Scientist: The target is a DUF559 domain-containing protein from Sphingomonadales: MRRDMPEPERRLWQELRGSRLGGFKFRRQVVIGNRIVDFFCPAKGLVIEVDGDTHDPEEDTKRDMAMFRDHAFTTLRFTNHQVIRNLDGVLEKLKSVLDETADRWPSGSNHHPQTPSSEEEGAF

The starting nanobody, numbered sequentially along its chain, is: QLQLVESGGGLVQAGGSLRLSCTASGSTVAMGWFRQGPGKEREFVAVIDVGSGKKYYVDSVKGRFTISRDNAKNTLYLQMNSLKSEDTAVYYCAALRVNGGYQAYWGKGTRVTVSS

A model of the two together, with the target as the first chain:
């Protein structure tokens, strides 16, 4: 079977799926606006991207600024090398960011982004 | 941890003005204002890219609101003129830092109420 998800992305998903990392729910291959992002935590408005070898830092900055501007979402990026060679470090960093990030709204919030048309945690 | 301290909210009549301020405790790559009206989702209001100085506004506030930043004080401002009742919201200061990617930090919010 052909896979569309590169191995670094797959390795990370195995640790995020099923709320395995600190009880935080992630979705994968999420459509937000005109982009498809690798992973997304709705409760925190946090996008996770695993960067391939051909990424352009200036374009990444523009994309991440637009994500913040348009949706109030922020982006945390890891390289393929970090995920493959130091997955535990990636998970520790990600957990730290999730714990530091306030929920998107103050107490009593039920706000969340419009659910994008995309694949979710193995629901497909 | 980046801390954001906001001020300037209050009650104002339609057509009036307010100036919001937000001071960041450390360096940022972008800062902005978002707002959440009653029963609505948080929406973008304005953002400034710290490096380039480029400013972005939601269409509904263009010409009425001005975002600015005092780099020396690490302080963000939102000058709000010609206020309308639909501008009533909690206004949140937000900032991005680089920390292995971009992390967003949010202020506690400051309430703006525009009475007719």
């Amino acid at each position: 079977m052909r896979r569309d998800m590169p191995e670094p992305e797959r390795r990370l998903w195995q640790e995020l799926r099923g709320s395995r990392l600190g009880g935080f729910k992630f979705r994968r291959q999420v459509v937000i606006g005109n982009r498809i992002v690798d992973f997304f935590c709705p409760a925190k408005g946090l996008v996770i991207e695993v960067d391939g070898d051909t990424h352009d830092p200036e374009e990444d900055t523009k994309r991440d600024m637009a994500m913040f501007r348009d949706h109030a979402f922020t982006t945390l990026r890891f390289t393929n090398h970090q995920v493959i060679r130091n997955l535990d470090g990636v998970l520790e960093k990600l957990k730290s960011v999730l714990d530091e990030t306030a929920d998107r709204w103050p107490s009593g919030s039920n706000h969340h982004p419009q659910t994008p048309s995309s694949e979710e945690e193995g629901a497909f | 941890q980046l801390q954001l301290v906001e001020s300037g909210g209050g009650l104002v009549q339609a057509g009036g003005s307010l100036r919001l301020s937000c001071t960041a405790s450390g360096s940022t790559v972008a800062m902005g204002w978002f707002r959440q009206g009653p029963g609505k989702e948080r929406e973008f209001v304005a953002v400034i890219d710290v490096g380039s100085g480029k400013k972005y506004y939601v269409d509904s506030v263009k010409g009425r609101f001005t975002i600015s930043r005092d780099n020396a004080k690490n302080t963000l401002y939102l000058q709000m003129n010609s206020l309308k009742s639909e501008d009533t919201a909690v206004y949140y200061c937000a900032a991005l830092r680089v920390n292995g990617g971009y992390q967003a930090y949010w202020g506690k919010g400051t309430r703006v109420t525009v009475s007719s």

Colleague: All structures and outcomes here come from computation, not measurement.

Scientist: In the first trial, is the A30M and Y102M variant predicted to bind better, worse or the same?

Colleague: Much better, and it becomes the parent sequence. Binder Met30 keeps alanine's contact with target Met65 and also reaches Phe68. Binder Met102 retains tyrosine's contact with target Asp64 and its backbone hydrogen bond to Thr75, adding Thr61 and Met65. Flexible nonpolar chains plausibly suit this helical surface, though neither mutation can be credited alone.

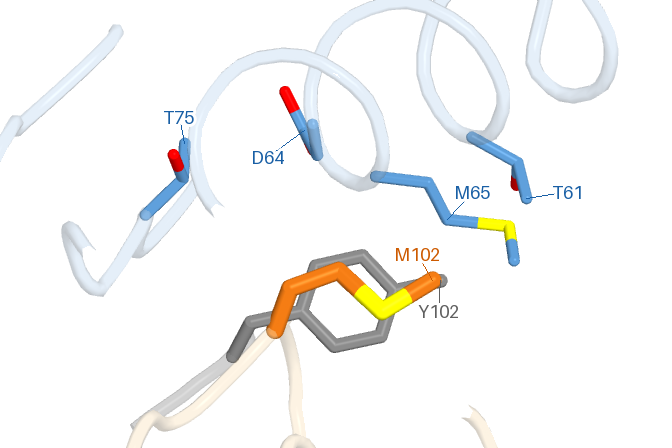
Y102M, with the old side chain gray, the new one orange, and target Thr61, Asp64, Met65 and Thr75 blue. Each close-up shows one of several predicted models, with close polar atoms joined by dashes; the description keeps to bonds found in a majority of the models.

Scientist: Tighter or looser predicted binding after V47Q and M102Q?

Colleague: Much looser. Binder residue 47 still lies against target Arg69, but binder Gln102 loses target Thr61 and Met65, and the nanobody shifts. A polar amide may cover that patch less well than methionine.

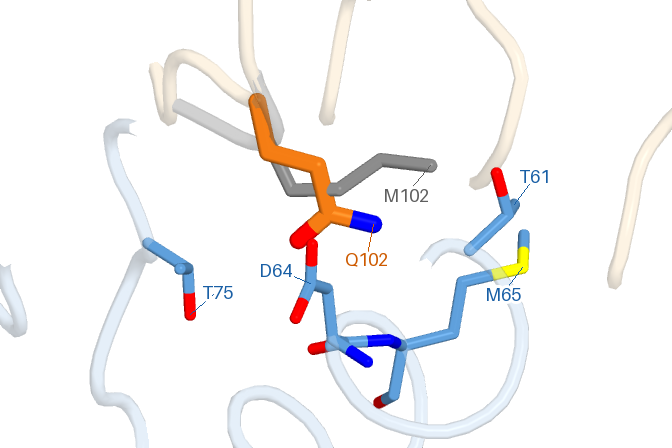
M102Q beside target Thr61, Asp64, Met65 and Thr75.

Scientist: True or false: M30L, N99L and M102I together are predicted to favor binding.

Colleague: False; they are expected to disfavor it strongly. In the parent sequence, both methionines rest on the target helix around Met65, while binder Asn99 grazes target Lys93. The variant cannot be placed reliably, so its contacts are unknown, but hydrophobicity alone seems insufficient.

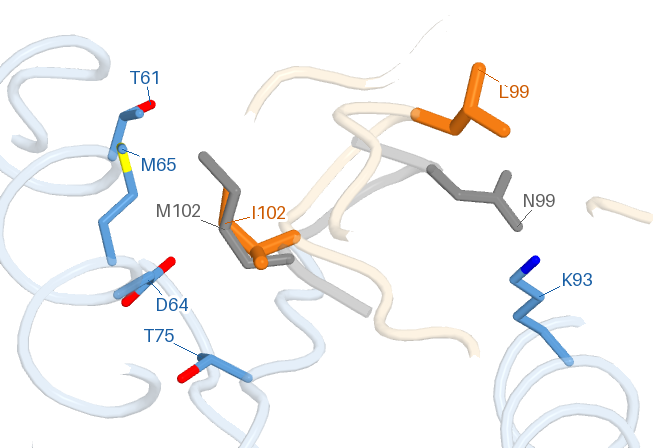
M102I and N99L with target Thr61, Asp64, Met65, Thr75 and Lys93.

Scientist: Would V29K with Y56D disrupt binding?

Colleague: Yes, predicted binding weakens. Binder Lys29 meets target Met65 more fully than valine does, and binder Asp56 trades tyrosine's packing against target Arg69 for a salt bridge. That charge pair may not repay the lost aromatic surface, though the contacts don't settle it.

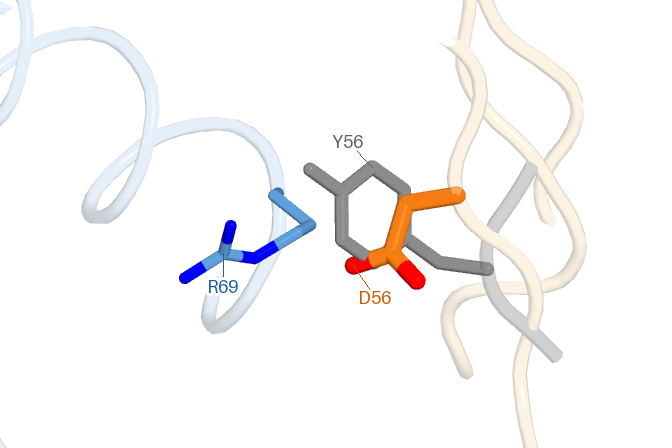
Y56D next to target Arg69.

Scientist: What would you expect from G101S and Y105D?

Colleague: Expect weaker binding, likely. Binder residue 101 goes from brushing target Thr75 to resting on Leu76, but binder Asp105 gives up tyrosine's hydrogen bond and packing with target Glu100, possibly through charge repulsion. Binder Met102 also loses its backbone bond to target Thr75.

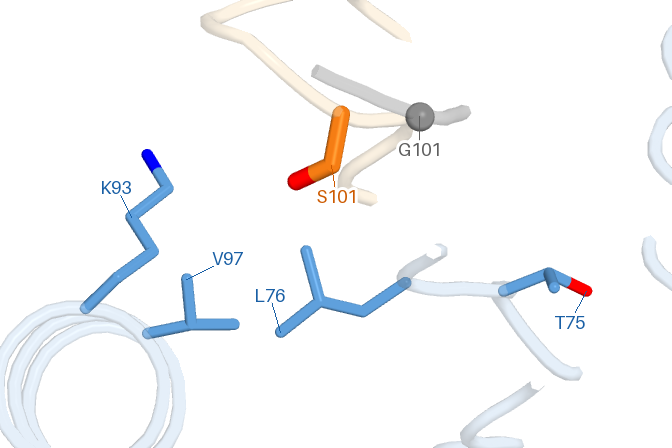
G101S with target Thr75, Leu76, Lys93 and Val97.

Scientist: Tell me whether G101K with A104T affects binding.

Colleague: It seems to: predicted binding weakens sharply, and no dependable arrangement emerges. In the parent sequence, Gly101 skims target Thr75, while binder Ala104 nestles against target Phe68 and Thr74, bonding to the latter through its backbone. Branched threonine might crowd that spot, or lysine might be responsible.

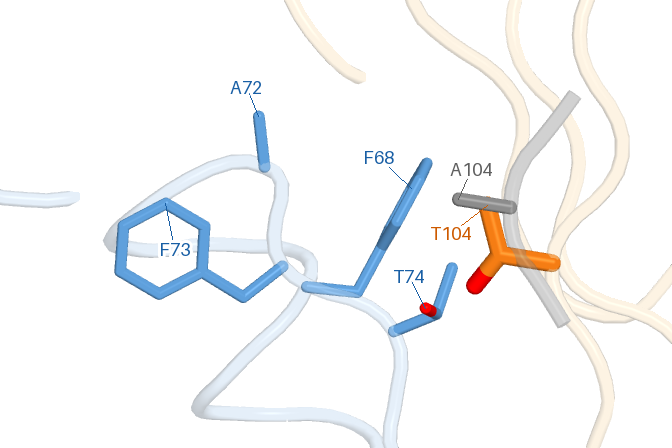
A104T among target Phe68, Ala72, Phe73 and Thr74.

Scientist: Is the N99S, G101F and M102Y variant predicted to bind better, worse or the same?

Colleague: Better, so it is the new parent sequence. Unlike glycine, binder Phe101 spans target Thr74, Leu76, Lys93 and Val97, suggesting that its ring fills a nonpolar patch between strand and helix. Binder Tyr102 keeps methionine's contacts and adds a hydrogen bond to target Thr61. Binder Ser99 loses asparagine's faint touch on target Lys93. The gain belongs to the combination.

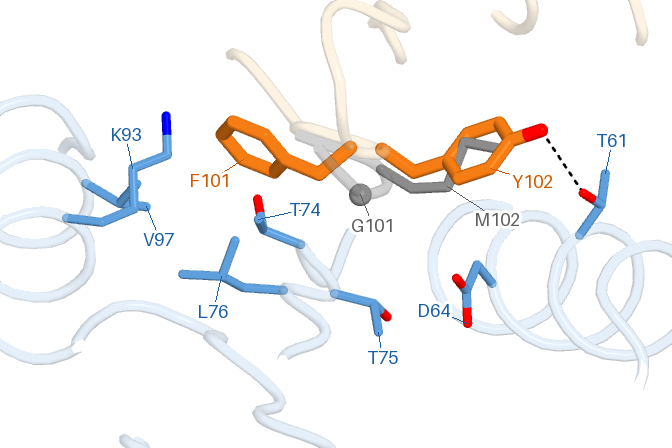
M102Y and G101F with target Thr61, Asp64, Thr74, Thr75, Leu76, Lys93 and Val97.

Scientist: Tighter or looser after F101R?

Colleague: Much looser, by prediction. Binder Arg101 leaves the target patch around Leu76 and Val97 to hydrogen-bond with Thr61, while binder Tyr102 moves from target Thr61 toward Leu76 and Lys93. This lone mutation supports a preference for phenylalanine's nonpolar ring over a charged chain.

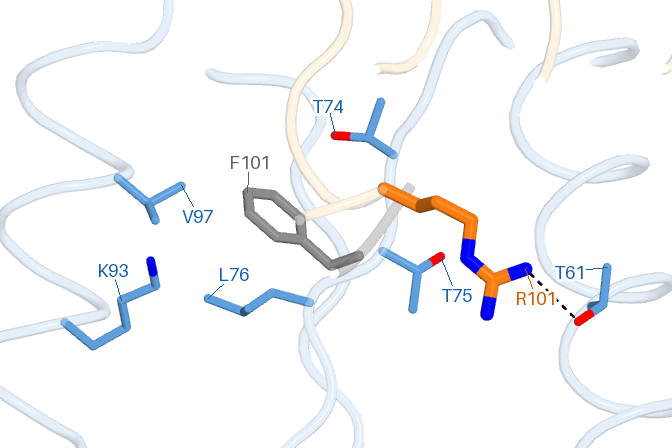
F101R with target Thr61, Thr74, Leu76, Lys93 and Val97.

Scientist: True or false: relative to the parent sequence, A95Y would favor binding.

Colleague: False; it is predicted to disfavor binding. Binder residue 95 only grazes target Phe68 as either alanine or tyrosine, so the contacts don't explain the decline.

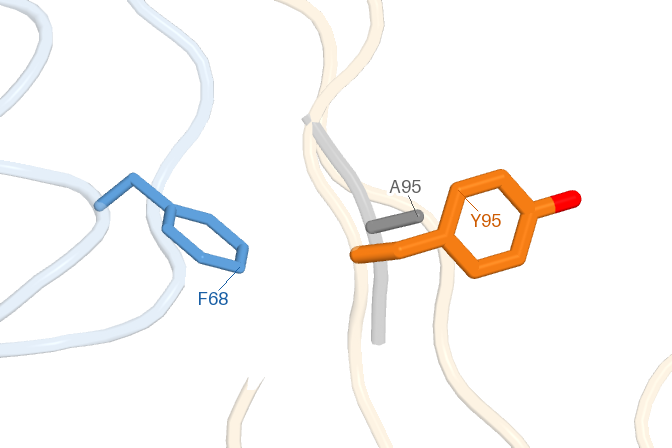
A95Y near target Phe68.

Scientist: Would D49Q, Y56W and L96V disrupt binding?

Colleague: Yes, predicted binding is badly disrupted, with no trustworthy placement. In the parent sequence, Asp49 brushes target Met65, binder Tyr56 leans on target Arg69, and binder Leu96 covers target Met65 and Phe68. Valine may fall short or tryptophan may crowd, but their effects cannot be separated.

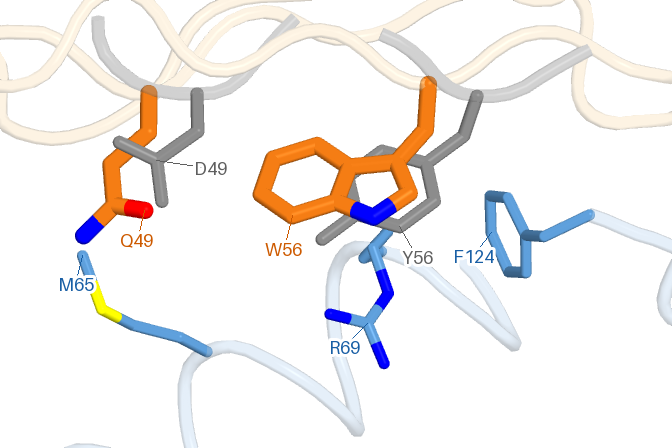
Y56W and D49Q with target Met65, Arg69 and Phe124.

Scientist: What would you expect from F101W with Y102S?

Colleague: Expect much weaker binding. The nanobody shifts, and its Trp101 keeps target Lys93 but exchanges Thr74, Leu76 and Val97 for Phe78. Binder Ser102 hydrogen-bonds to target Asp64, losing tyrosine's helix packing and the backbone bond to target Thr75. Tryptophan may be too large for its site, and serine too small.

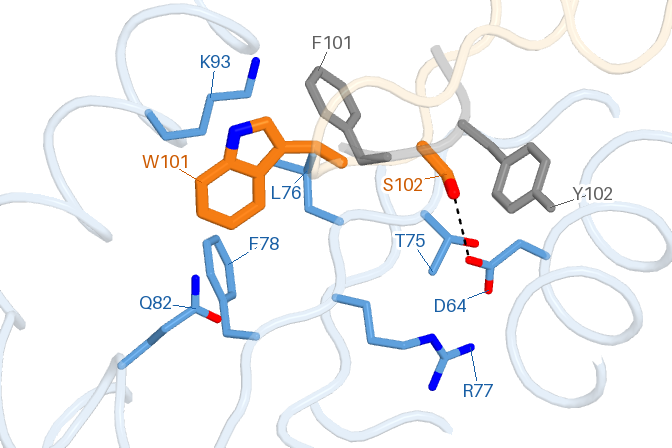
Y102S and F101W with target Asp64, Thr75, Leu76, Phe78 and Lys93.

Scientist: Tell me whether M30D with F101M affects binding.

Colleague: It seems to: modelled binding weakens greatly, and the docking is too uncertain to read. Aspartate puts a charge where binder Met30 covers target Met65, Phe68 and Arg69, and methionine replaces the ring lying on target Leu76 and Val97. Either could cost nonpolar packing.

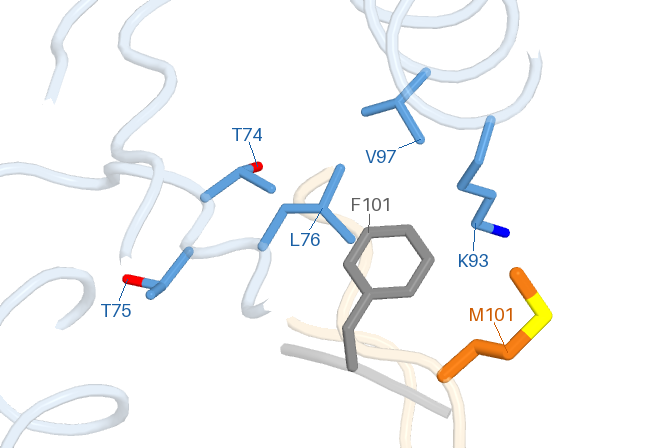
F101M laid onto the parent sequence's pose, with target Thr74, Leu76, Lys93 and Val97.

Scientist: Is the Y102N and Q103L variant better, worse or the same?

Colleague: Much worse in predicted binding, with no reliable complex to inspect. Asparagine may be too short to replace binder Tyr102 along target Thr61, Asp64 and Met65, though changing binder Gln103, which rests on target Thr74, could also matter.

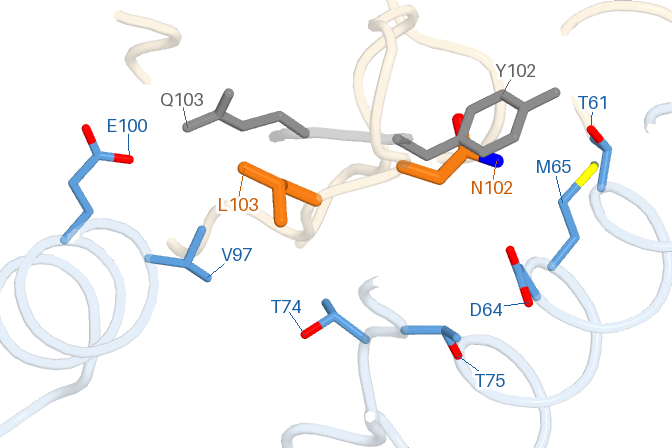
Y102N and Q103L with target Thr61, Asp64, Met65, Thr74 and Val97.

Scientist: Tighter or looser predicted binding after M31Y and Q103Y?

Colleague: Much looser. Binder Tyr31 loses methionine's light contact with target Phe68. Binder Tyr103 merely skims target Thr74 and Val97, whereas glutamine sits against Thr74. The nanobody moves, separating its Phe101 from target Thr74 and its Tyr102 from target Met65, perhaps to accommodate the added bulk.

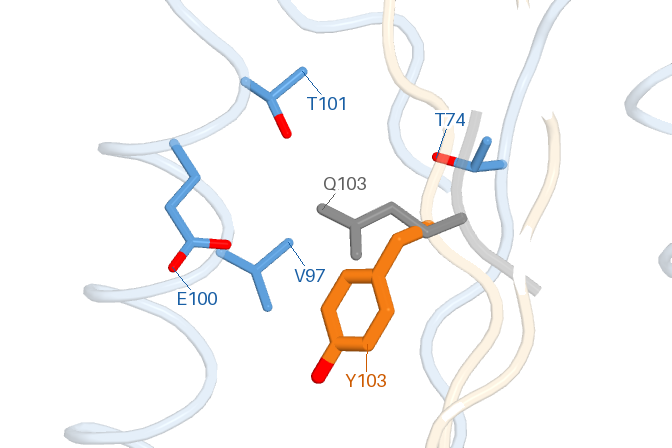
Q103Y with target Thr74, Val97, Glu100 and Thr101.

Scientist: True or false: A94P with Y102Q would favor binding.

Colleague: False; predicted binding falls steeply, and the variant's placement is unresolved. Proline could distort the backbone where binder Ala94 meets target Phe68, while glutamine removes the ring lying along target Thr61, Asp64 and Met65.

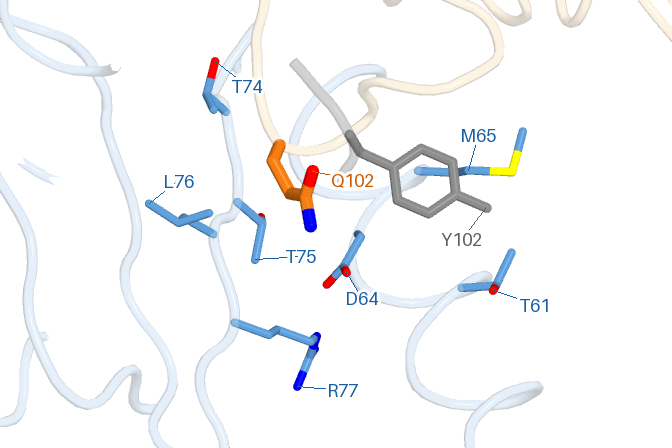
Y102Q laid onto the parent sequence's pose, with target Thr61, Asp64, Met65 and Thr75.

Scientist: Would V98Y disrupt binding?

Colleague: No, it enhances predicted binding and is carried forward. Neither valine nor tyrosine at binder position 98 touches the target consistently, so the contacts leave this gain unexplained.

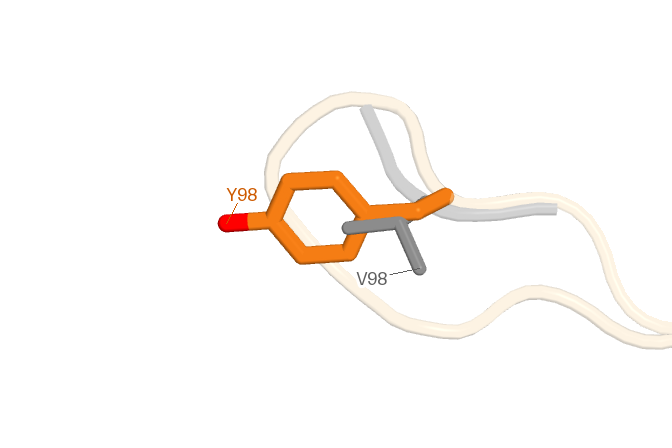
V98Y, with no target residue close enough to be drawn.

Scientist: Which variant ranks highest overall?

Colleague: The one carrying A30M, V98Y, N99S and G101F, with position 102 back at tyrosine. It is predicted to bind much better than the start: QLQLVESGGGLVQAGGSLRLSCTASGSTVMMGWFRQGPGKEREFVAVIDVGSGKKYYVDSVKGRFTISRDNAKNTLYLQMNSLKSEDTAVYYCAALRYSGFYQAYWGKGTRVTVSS

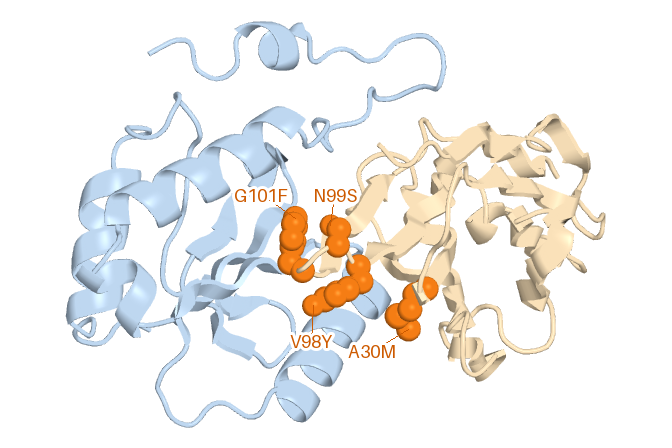
The whole final complex, with the target pale blue, the binder pale orange, and side chains that differ from the start as orange spheres.

Scientist: What does this target want from a binder?

Colleague: The predictions favor nonpolar coverage of the target helix bearing Met65, Phe68 and Arg69, supplied by binder Met30, Val47, Tyr56, Ala94 and Leu96. They favor phenylalanine at binder position 101, against target Thr74, Leu76 and Val97, and tyrosine or methionine at binder position 102, along target Thr61, Asp64 and Met65. Backbone hydrogen bonds join binder Tyr102 and the small Ala104 to the target strand at Thr75 and Thr74.

In the binder, they disfavor arginine at 101 and tyrosine at 95. With less certainty, because the mutations come in groups, they also disfavor smaller polar residues at 102, tryptophan at 101, aspartate at 30, 56 or 105, and extra bulk at 103 or 104. Tyrosine at 98 is favored, although no direct contact accounts for it.